The target was a DUF2922 domain-containing protein from Eubacteriales, possibly a single domain of the full protein. Its binding site spanned several strands, a short loop and one face of a helix.

Target sequence: MAKSLIMVFQNEAGKNVSISIPNVKDEITENDVKVVMQNIIEKNIFTSTGGDLITIMSAQVVNRDVQELSVR

Starting antibody Fv, heavy and light variable domains: VH: EVQLVESGGGLVQPGGSLRLSCAASGFTSGSGWIHWVRQAPGKGLEWVASIDMDDGDKYYADSVKGRFTISADTSKNTAYLQMNSLRAEDTAVYYCARETRRRRSGTYFDYWGQGTLVTVSS VL: DIQMTQSPSSLSASVGDRVTITCRASQSVLNAVAWYQQKPGKAPKLLIYSASTLQSGVPSRFSGSRSGTDFTLTISSLQPEDFATYYCQQALSVPFTFGQGTKVEIK

Predicted starting complex, target first:
Amino acid sequence: MAKSLIMVFQNEAGKNVSISIPNVKDEITENDVKVVMQNIIEKNIFTSTGGDLITIMSAQVVNRDVQELSVR
Amino acid sequence: EVQLVESGGGLVQPGGSLRLSCAASGFTSGSGWIHWVRQAPGKGLEWVASIDMDDGDKYYADSVKGRFTISADTSKNTAYLQMNSLRAEDTAVYYCARETRRRRSGTYFDYWGQGTLVTVSS
Amino acid sequence: DIQMTQSPSSLSASVGDRVTITCRASQSVLNAVAWYQQKPGKAPKLLIYSASTLQSGVPSRFSGSRSGTDFTLTISSLQPEDFATYYCQQALSVPFTFGQGTKVEIK
């Protein structure tokens, strides 16, 4: 199963900005995600068109199952 | 001039409903977030809900999820808080608040309305 | 959720005194802390944001500081108009949370 981590921040312009990390480990914890999101804000390592990321809004892990269909 | 005006408070029985309004005026262009913060009599402040007036993104405190719905009418620059299944512990003065966009970490409430009282009592 | 624990819950001081109010976050909030003043029957007023930055129009006798997860509001020389309840707020993440408040009474 492929898991993606989606992290949502608010930037200085007041717009929500999502950062997605594909293929995260199955054992990722809420605390791991909190630490990553705080580091992203503190170190200011991502640029957005509306300025720096300033507020942590939400995060989620999305599971994706792919079933290929025979259409050829 | 920047103003926030709440209305719609009143006395309601447990299980009842009320709809609060927050009319905003005098704000310059930019972020359109409106927040609801409540204060029970003699108690502290509790954030309740937020909405981005522009995009409709919404966030709720756990204490009100499933019972309260925040919404907006951008043509009137007004946010609404629909409160259903009201409980005695929802009794409070409800403030609407707005942040000013700043180059700072975090969300800070620089503008507050005068508040509207909601009393939930048998 | 991040808890903000404020102390003391109340205090009495004389005009001219230095008053210190503290707030501890249950986990890291970086410097994303605000302080509010609330007078009876009024909405809160923002005093300090980003732990130490003074809001426009707020007297310079108010200041804020951070040491790790401990945050401090200081009133360097208490004035009669400073009678109020003060709240800290963590501003970093939803849900935004407030301290329980500190009531400052003038002797």
């Amino acid at each position: 199963m492929a898991k993606s981590l989606i992290m949502v921040f608010q930037n200085e312009a007041g717009k929500n900005v999502s950062i997605s990390i594909p293929n995260v480990k199955d054992e990722i914890t809420e605390n791991d995600v909190k630490v990553v999101m705080q580091n992203i804000i503190e170190k200011n390592i991502f640029t957005s068109t509306g300025g720096d990321l300033i507020t942590i809004m939400s995060a989620q892990v999305v599971n994706r199952d792919v079933q290929e269909l025979s259409v050829r | 001039e920047v103003q926030l005006v709440e209305s719609g408070g009143g006395l309601v029985q447990p299980g009842g409903s009320l709809r609060l309004s927050c009319a905003a005026s005098g704000f310059t262009s930019g972020s359109g977030w409106i927040h609801w913060v409540r204060q029970a009599p003699g108690k502290g402040l509790e954030w309740v809900a937020s909405i981005d007036m522009d995009d409709g993104d919404k966030y709720y405190a756990d204490s009100v999820k499933g019972r309260f719905t925040i919404s907006a009418d951008t043509s009137k620059n007004t946010a609404y808080l629909q409160m259903n299944s009201l409980r005695a512990e929802d009794t409070a003065v409800y403030y609407c608040a707005r942040e000013t966009r700043r180059r700072r970490s975090g969300t800070y409430f620089d503008y507050w309305g005068q508040g509207t009282l909601v009393t939930v009592s048998s | 959720d991040i808890q903000m624990t404020q102390s003391p819950s109340s205090l009495s001081a004389s005009v001219g005194d230095r008053v210190t109010i503290t707030c501890r976050a249950s986990q890291s909030v970086l410097n994303a802390v605000a302080w509010y003043q609330q007078k009876p029957g009024k909405a809160p007023k923002l005093l300090i944001y980003s732990a130490s930055t003074l809001q426009s129009g707020v007297p310079s006798r108010f200041s804020g500081s951070r040491s790790g997860t401990d945050f401090t509001l200081t009133i360097s020389s208490l004035q009669p108009e400073d009678f109020a309840t003060y709240y800290c707020q963590q501003a970093l993440s939803v849900p935004f949370t407030f301290g329980q408040g500190t009531k400052v009474e003038i002797k």

Every structure and outcome described here was computed, and none rests on a binding measurement. Numbering is sequential along each chain, with antibody residues marked heavy or light.

At the start, heavy D52 and D55 formed salt bridges with target K15, heavy D57 and Y59 hydrogen-bonded to target N16, and heavy W33 bonded to the backbone of target G14. Heavy G106 and T107 bonded to target I54 and T55, respectively. Light L92 and V94 paired backbone to backbone with target I56, while light S28 and L30 met the helix. Each round modified the template, meaning the best design so far.

Round 1 combined heavy D55Q, heavy R101W and light L30Y, and the predicted effect was negative. In CDR-H2, the neutral glutamine only grazed target K15, and the salt bridges from both heavy D55 and heavy D52 disappeared. The tryptophan gained packing on target E12 and A13, while the tyrosine kept target E42 but lost I41. Lost charge pairing was a plausible cost, though no substitution was tested alone.

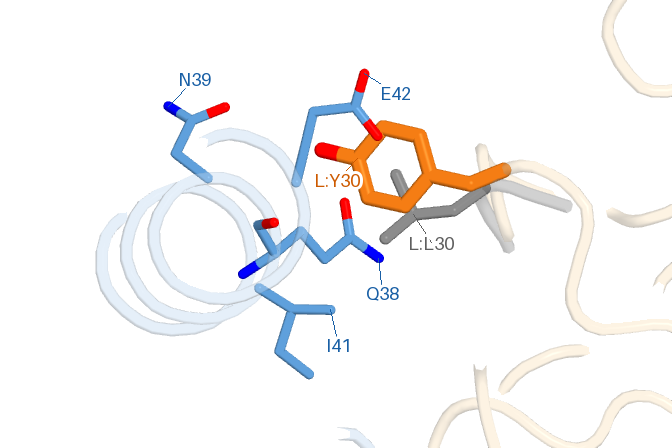
Light L30Y near target Q38, I41 and E42, with the old side chain gray, the new one orange and target residues blue. Each close-up shows one of several predicted models, with close polar atoms joined by dashes; some don't hold up in repeat predictions, and the text doesn't count them.

Round 2, heavy Y59V with heavy R103Y, was inferior by the score. Valine still lay against target M57 but had no hydroxyl to bond with N16, which may explain the decline. Heavy 103 exchanged a faint contact with target E12 for one with I54, and heavy R102 settled against target A13.

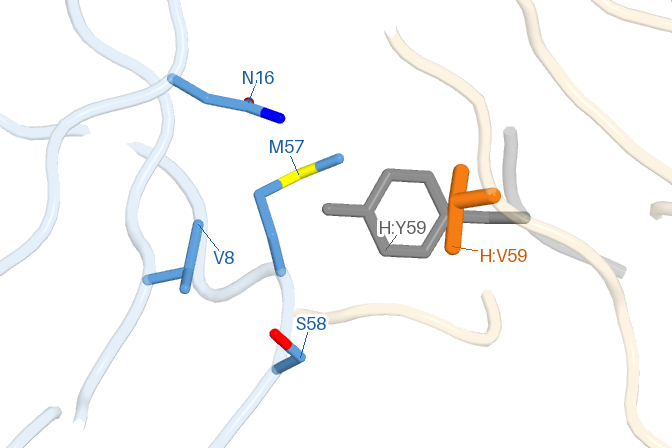
Heavy Y59V beside target V8, N16, M57 and S58.

Heavy R103P, light L30Y and light S93A, tried in round 3, were predicted to be harmful together. Proline gave up a marginal contact with target E12, and alanine rested on target I56 as serine had. The clearest loss was again at light 30, where tyrosine no longer covered the hydrophobic target I41.

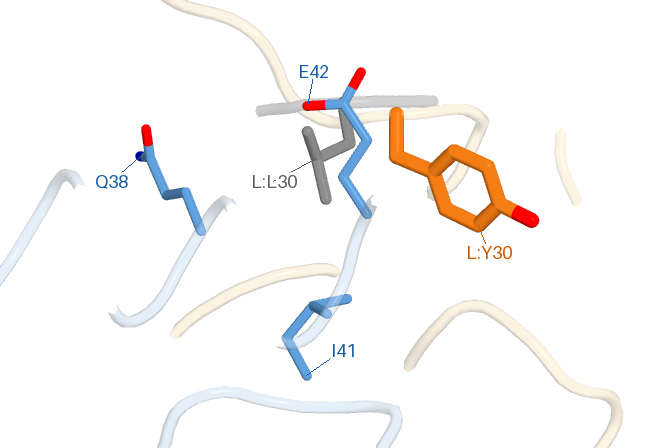
Light L30Y with target Q38, I41 and E42.

In round 4, heavy R103N and G106S were predicted to be neutral, and the template stayed. The asparagine had no stable partner, and the serine lost glycine's backbone bond to target I54. Heavy T107 also lost its bond to target T55, and heavy W33 its packing on target G14, suggesting that these contacts were dispensable.

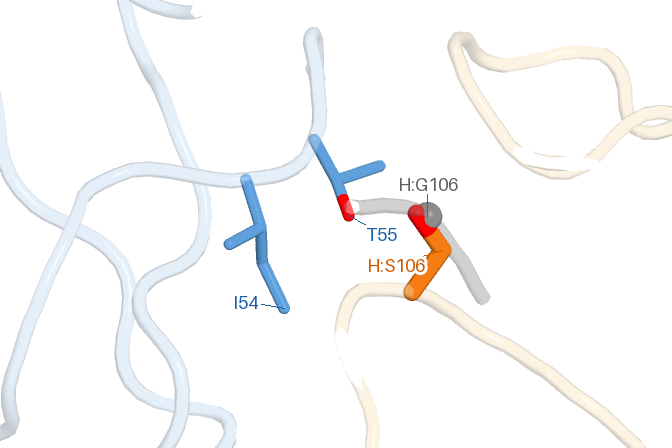
Heavy G106S next to target I54 and T55.

Round 5 introduced heavy Y59F, heavy T107R and light L30F, leaving the design far less likely to bind, by the model. No reliable pose emerged, so new contacts could not be read. The substitutions removed the hydroxyls that had bonded to target N16 and T55 and enlarged the side chain on target I41 and E42; any of these could have mattered.

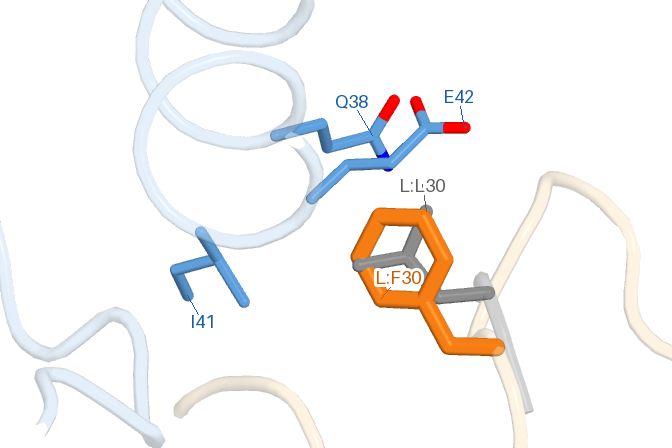
Light L30F and target Q38, I41 and E42.

Round 6 paired light L30Y with light L92F, and the predicted effect was positive. In CDR-L3, phenylalanine kept leucine's packing on target Q38 and I56 and its backbone bond to I56, and also reached I41. The CDR-L1 tyrosine lay on target E42. The phenylalanine may have covered the hydrophobic surface that the tyrosine vacated, which would fit rounds 1 and 3, although neither substitution was isolated.

The heavy contacts shifted too. Heavy R101 gained a hydrogen bond to target Q10 and packing on G14, while the heavy W33, G106 and T107 contacts lost in round 4 vanished again. This design became the template.

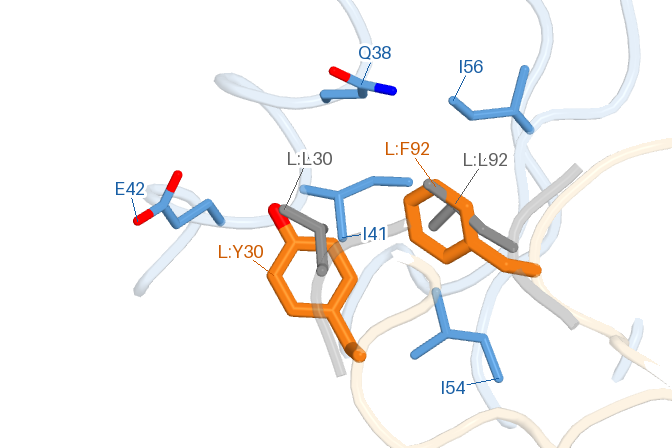
Light L92F and L30Y among target Q38, I41, E42, I54 and I56.

Heavy T100L, heavy R103P and light S93A were predicted to be harmless in round 7, with no gain to carry forward. Heavy 100 had no lasting target contact before or after, and light 93 stayed on target I56. Proline removed a salt bridge that heavy R103 made with target E12 in this template, so that pairing appeared to be worth little.

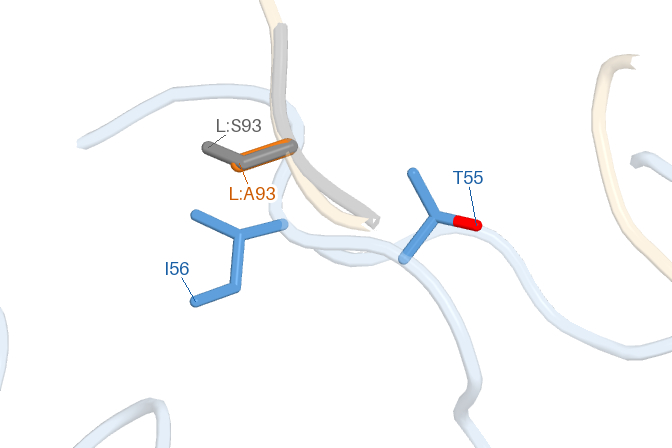
Light S93A beside target T55 and I56.

For round 8, heavy S105H and T107I gave a strongly negative predicted effect. Histidine, like serine, only brushed target I54. Isoleucine packed against target Q10, T55 and M57, where threonine had merely skirted Q10, but heavy R101 lost its hold on target Q10 and G14. Added hydrophobic bulk may have suited this partly polar patch poorly.

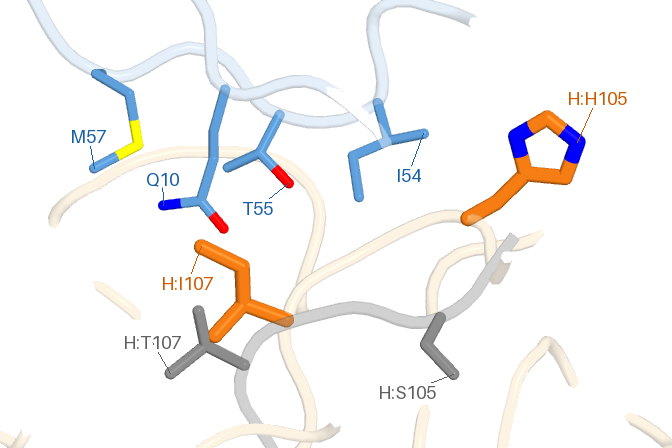
Heavy T107I and S105H with target Q10, I54, T55 and M57.

Round 9 joined heavy S105H to light S93A and was predicted to be deleterious. Their own contacts, with target I54 and I56 respectively, were unchanged, yet heavy R101 again let go of target Q10 and G14. Since rounds 8 and 9 shared the histidine, it may have disturbed CDR-H3 indirectly.

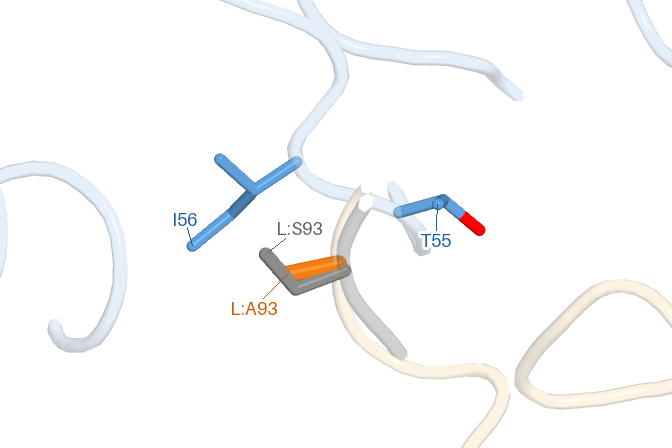
Light S93A near target T55 and I56.

With heavy G32P, heavy T107L and light A91Q, the round 10 design was less likely to bind, by the model. Proline came just within reach of target K15, while leucine and glutamine kept only the slight contacts of their predecessors with target Q10 and T55. The contacts did not explain the decline.

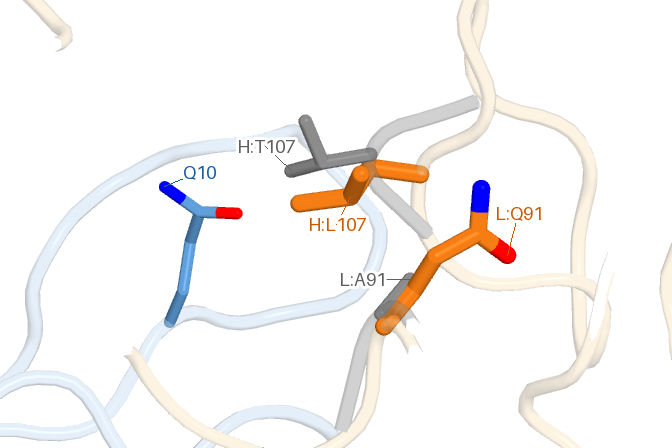
Heavy T107L and light A91Q shown with target Q10.

Round 11 tested heavy R104K and T107I, which were far inferior by the score. Heavy R104 had lain against target E12, bonded to it through the backbone and formed a salt bridge with target D52. Lysine retained only glancing contacts, and isoleucine pressed on target Q10 and T55. Either could have been costly, though the isoleucine had also accompanied the large drop in round 8.

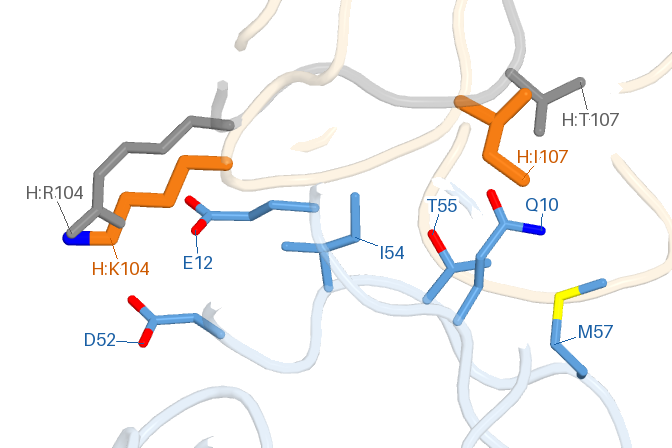
Heavy R104K and T107I amid target Q10, E12, D52, I54 and T55.

In round 12, heavy T107S, light A91P and light F92L were predicted to be very harmful. Serine hydrogen-bonded to target Q10 and T55, but heavy R101 lost its own bond to Q10. Leucine held target I41 and the backbone pairing but no longer packed against Q38 or I56, and proline remained at the fringe of target T55. Further new contacts, from heavy W33 to target Q10 and light S28 to target Q38, did not compensate.

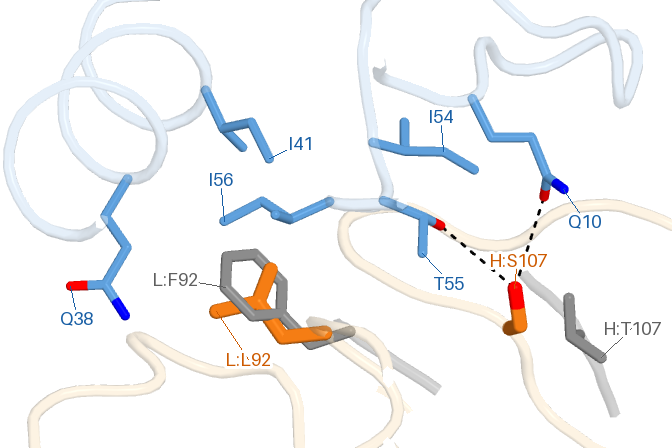
Light F92L and heavy T107S with target Q10, Q38, I41, T55 and I56.

Heavy T107I and light S93A made up round 13, whose predicted effect was negative. Isoleucine moved against target Q10, alanine stayed on target I56, and light S28 gained a bond to target E42. No lost contact accounted for this, though a nonpolar group against the glutamine's amide may have been unfavorable.

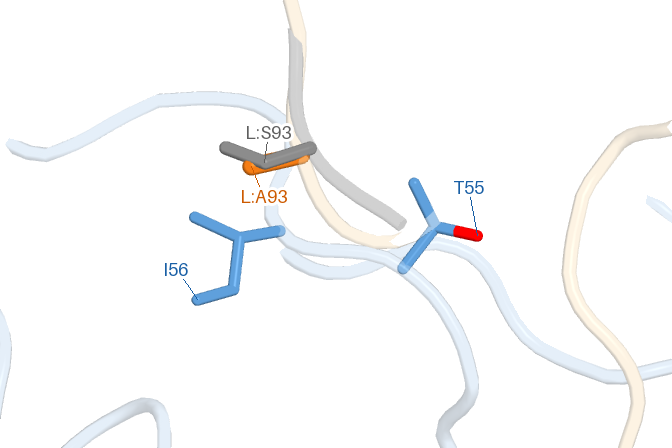
Light S93A alongside target T55 and I56.

Round 14 brought heavy G106V and light F92M, predicted to be strongly deleterious. Valine added packing on target E12 and I54. Methionine kept target Q38, I41 and the backbone bond, but lost packing on I56. A flexible chain may have filled this site less well than a ring, or the branched valine may have strained CDR-H3.

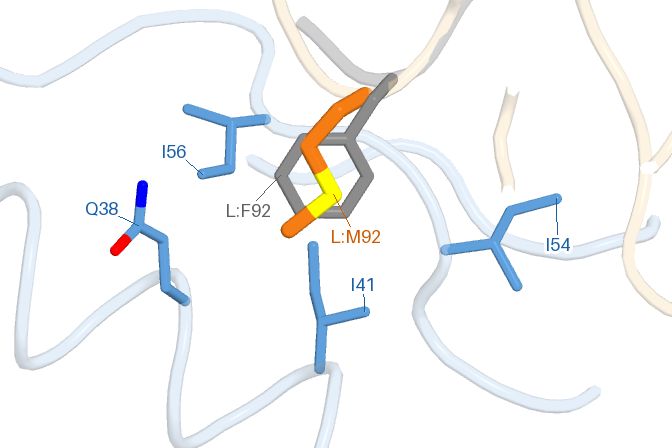
Light F92M among target Q38, I41, I54 and I56.

In round 15, heavy S29G, R103P and R104K were superior by the score. Heavy 29 had no stable target contact in either form. Proline and lysine gave up the arginines' salt bridges to target E12 and D52, and heavy S105 came to rest on target E12 instead. The contacts alone hardly explained the gain; a better loop shape or less crowding of positive charge was possible. All three substitutions entered the template.

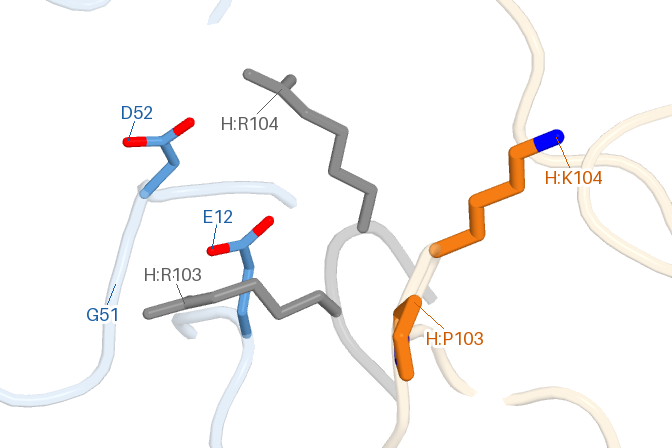
Heavy R104K and R103P near target E12, G51 and D52.

Round 16 repeated heavy T107I and light S93A on the new template, making it much less likely to bind, by the model. As before, isoleucine met target Q10 and alanine kept target I56. Heavy S105 lost target E12, although heavy K104 gained a backbone bond to it and heavy W33 reached target N16. Because the alanine had been part of neutral round 7, isoleucine was the likelier cause.

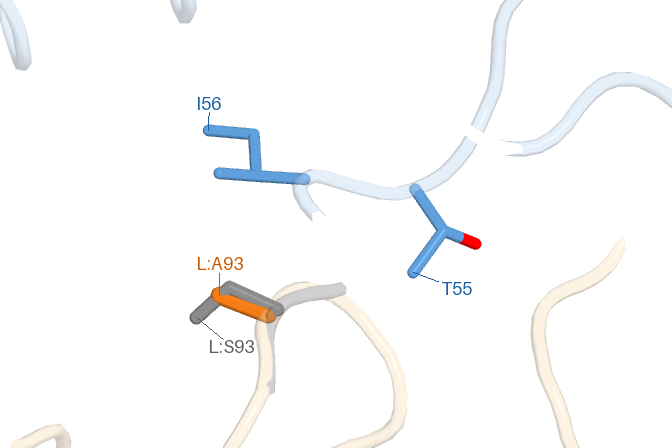
Light S93A next to target T55 and I56.

Round 17 combined heavy R101E, light A91G and light F92L, with a large negative predicted effect. Glutamate lost all of arginine's contacts with target Q10, A13 and G14, perhaps repelled by target E12 nearby. Leucine lost target I41, and glycine stayed marginal to target T55. Heavy W33 and P103 gained some packing, but heavy D52 lost its salt bridge to target K15 and heavy S105 left target E12.

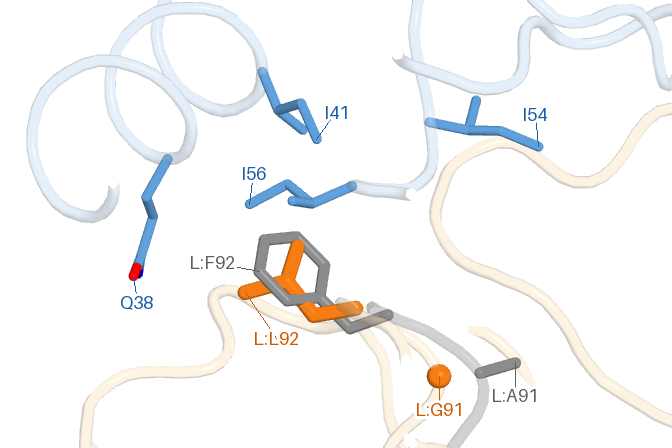
Light F92L and A91G with target Q38, I41, I54 and I56.

The best design came from round 15 and carried heavy S29G, R103P and R104K with light L30Y and L92F. It was far superior to the start by the score, and its interface was predicted with moderate confidence.

Final sequence: VH: EVQLVESGGGLVQPGGSLRLSCAASGFTGGSGWIHWVRQAPGKGLEWVASIDMDDGDKYYADSVKGRFTISADTSKNTAYLQMNSLRAEDTAVYYCARETRRPKSGTYFDYWGQGTLVTVSS VL: DIQMTQSPSSLSASVGDRVTITCRASQSVYNAVAWYQQKPGKAPKLLIYSASTLQSGVPSRFSGSRSGTDFTLTISSLQPEDFATYYCQQAFSVPFTFGQGTKVEIK

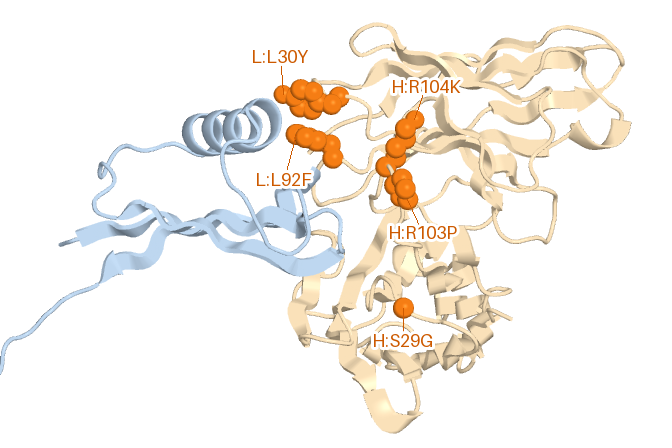
The final complex, with the target pale blue, the binder pale orange and side chains that differ from the start as orange spheres.

Overall, the predictions favored a light chain that paired with the backbone of target I56 through light 92 and 94, with hydrophobic side chains around that pairing. Phenylalanine at light 92 spanned target Q38, I41 and I56, whereas leucine and methionine always missed part of that surface. Light V94 and F96 covered target M57 and T55. Light Y30, which packed and hydrogen-bonded with target E42 in the final design, was favored only alongside light F92.

On the heavy chain, they favored polar partners: aspartates at heavy 52, 54 and 55 around target K15, heavy D57 and Y59 bonding to target N16, heavy W33 on the backbone of target G14, and heavy R101 reaching target Q10. Salt bridges from heavy 103 and 104 appeared unnecessary.

The predictions disfavored designs that weakened the contacts with target K15 or N16, replaced heavy R101 or light F92, or put histidine at heavy 105. Every design that altered heavy T107 or light A91 also fared worse, even when it added contacts. Since substitutions always came in groups, these preferences for individual positions remained inferences.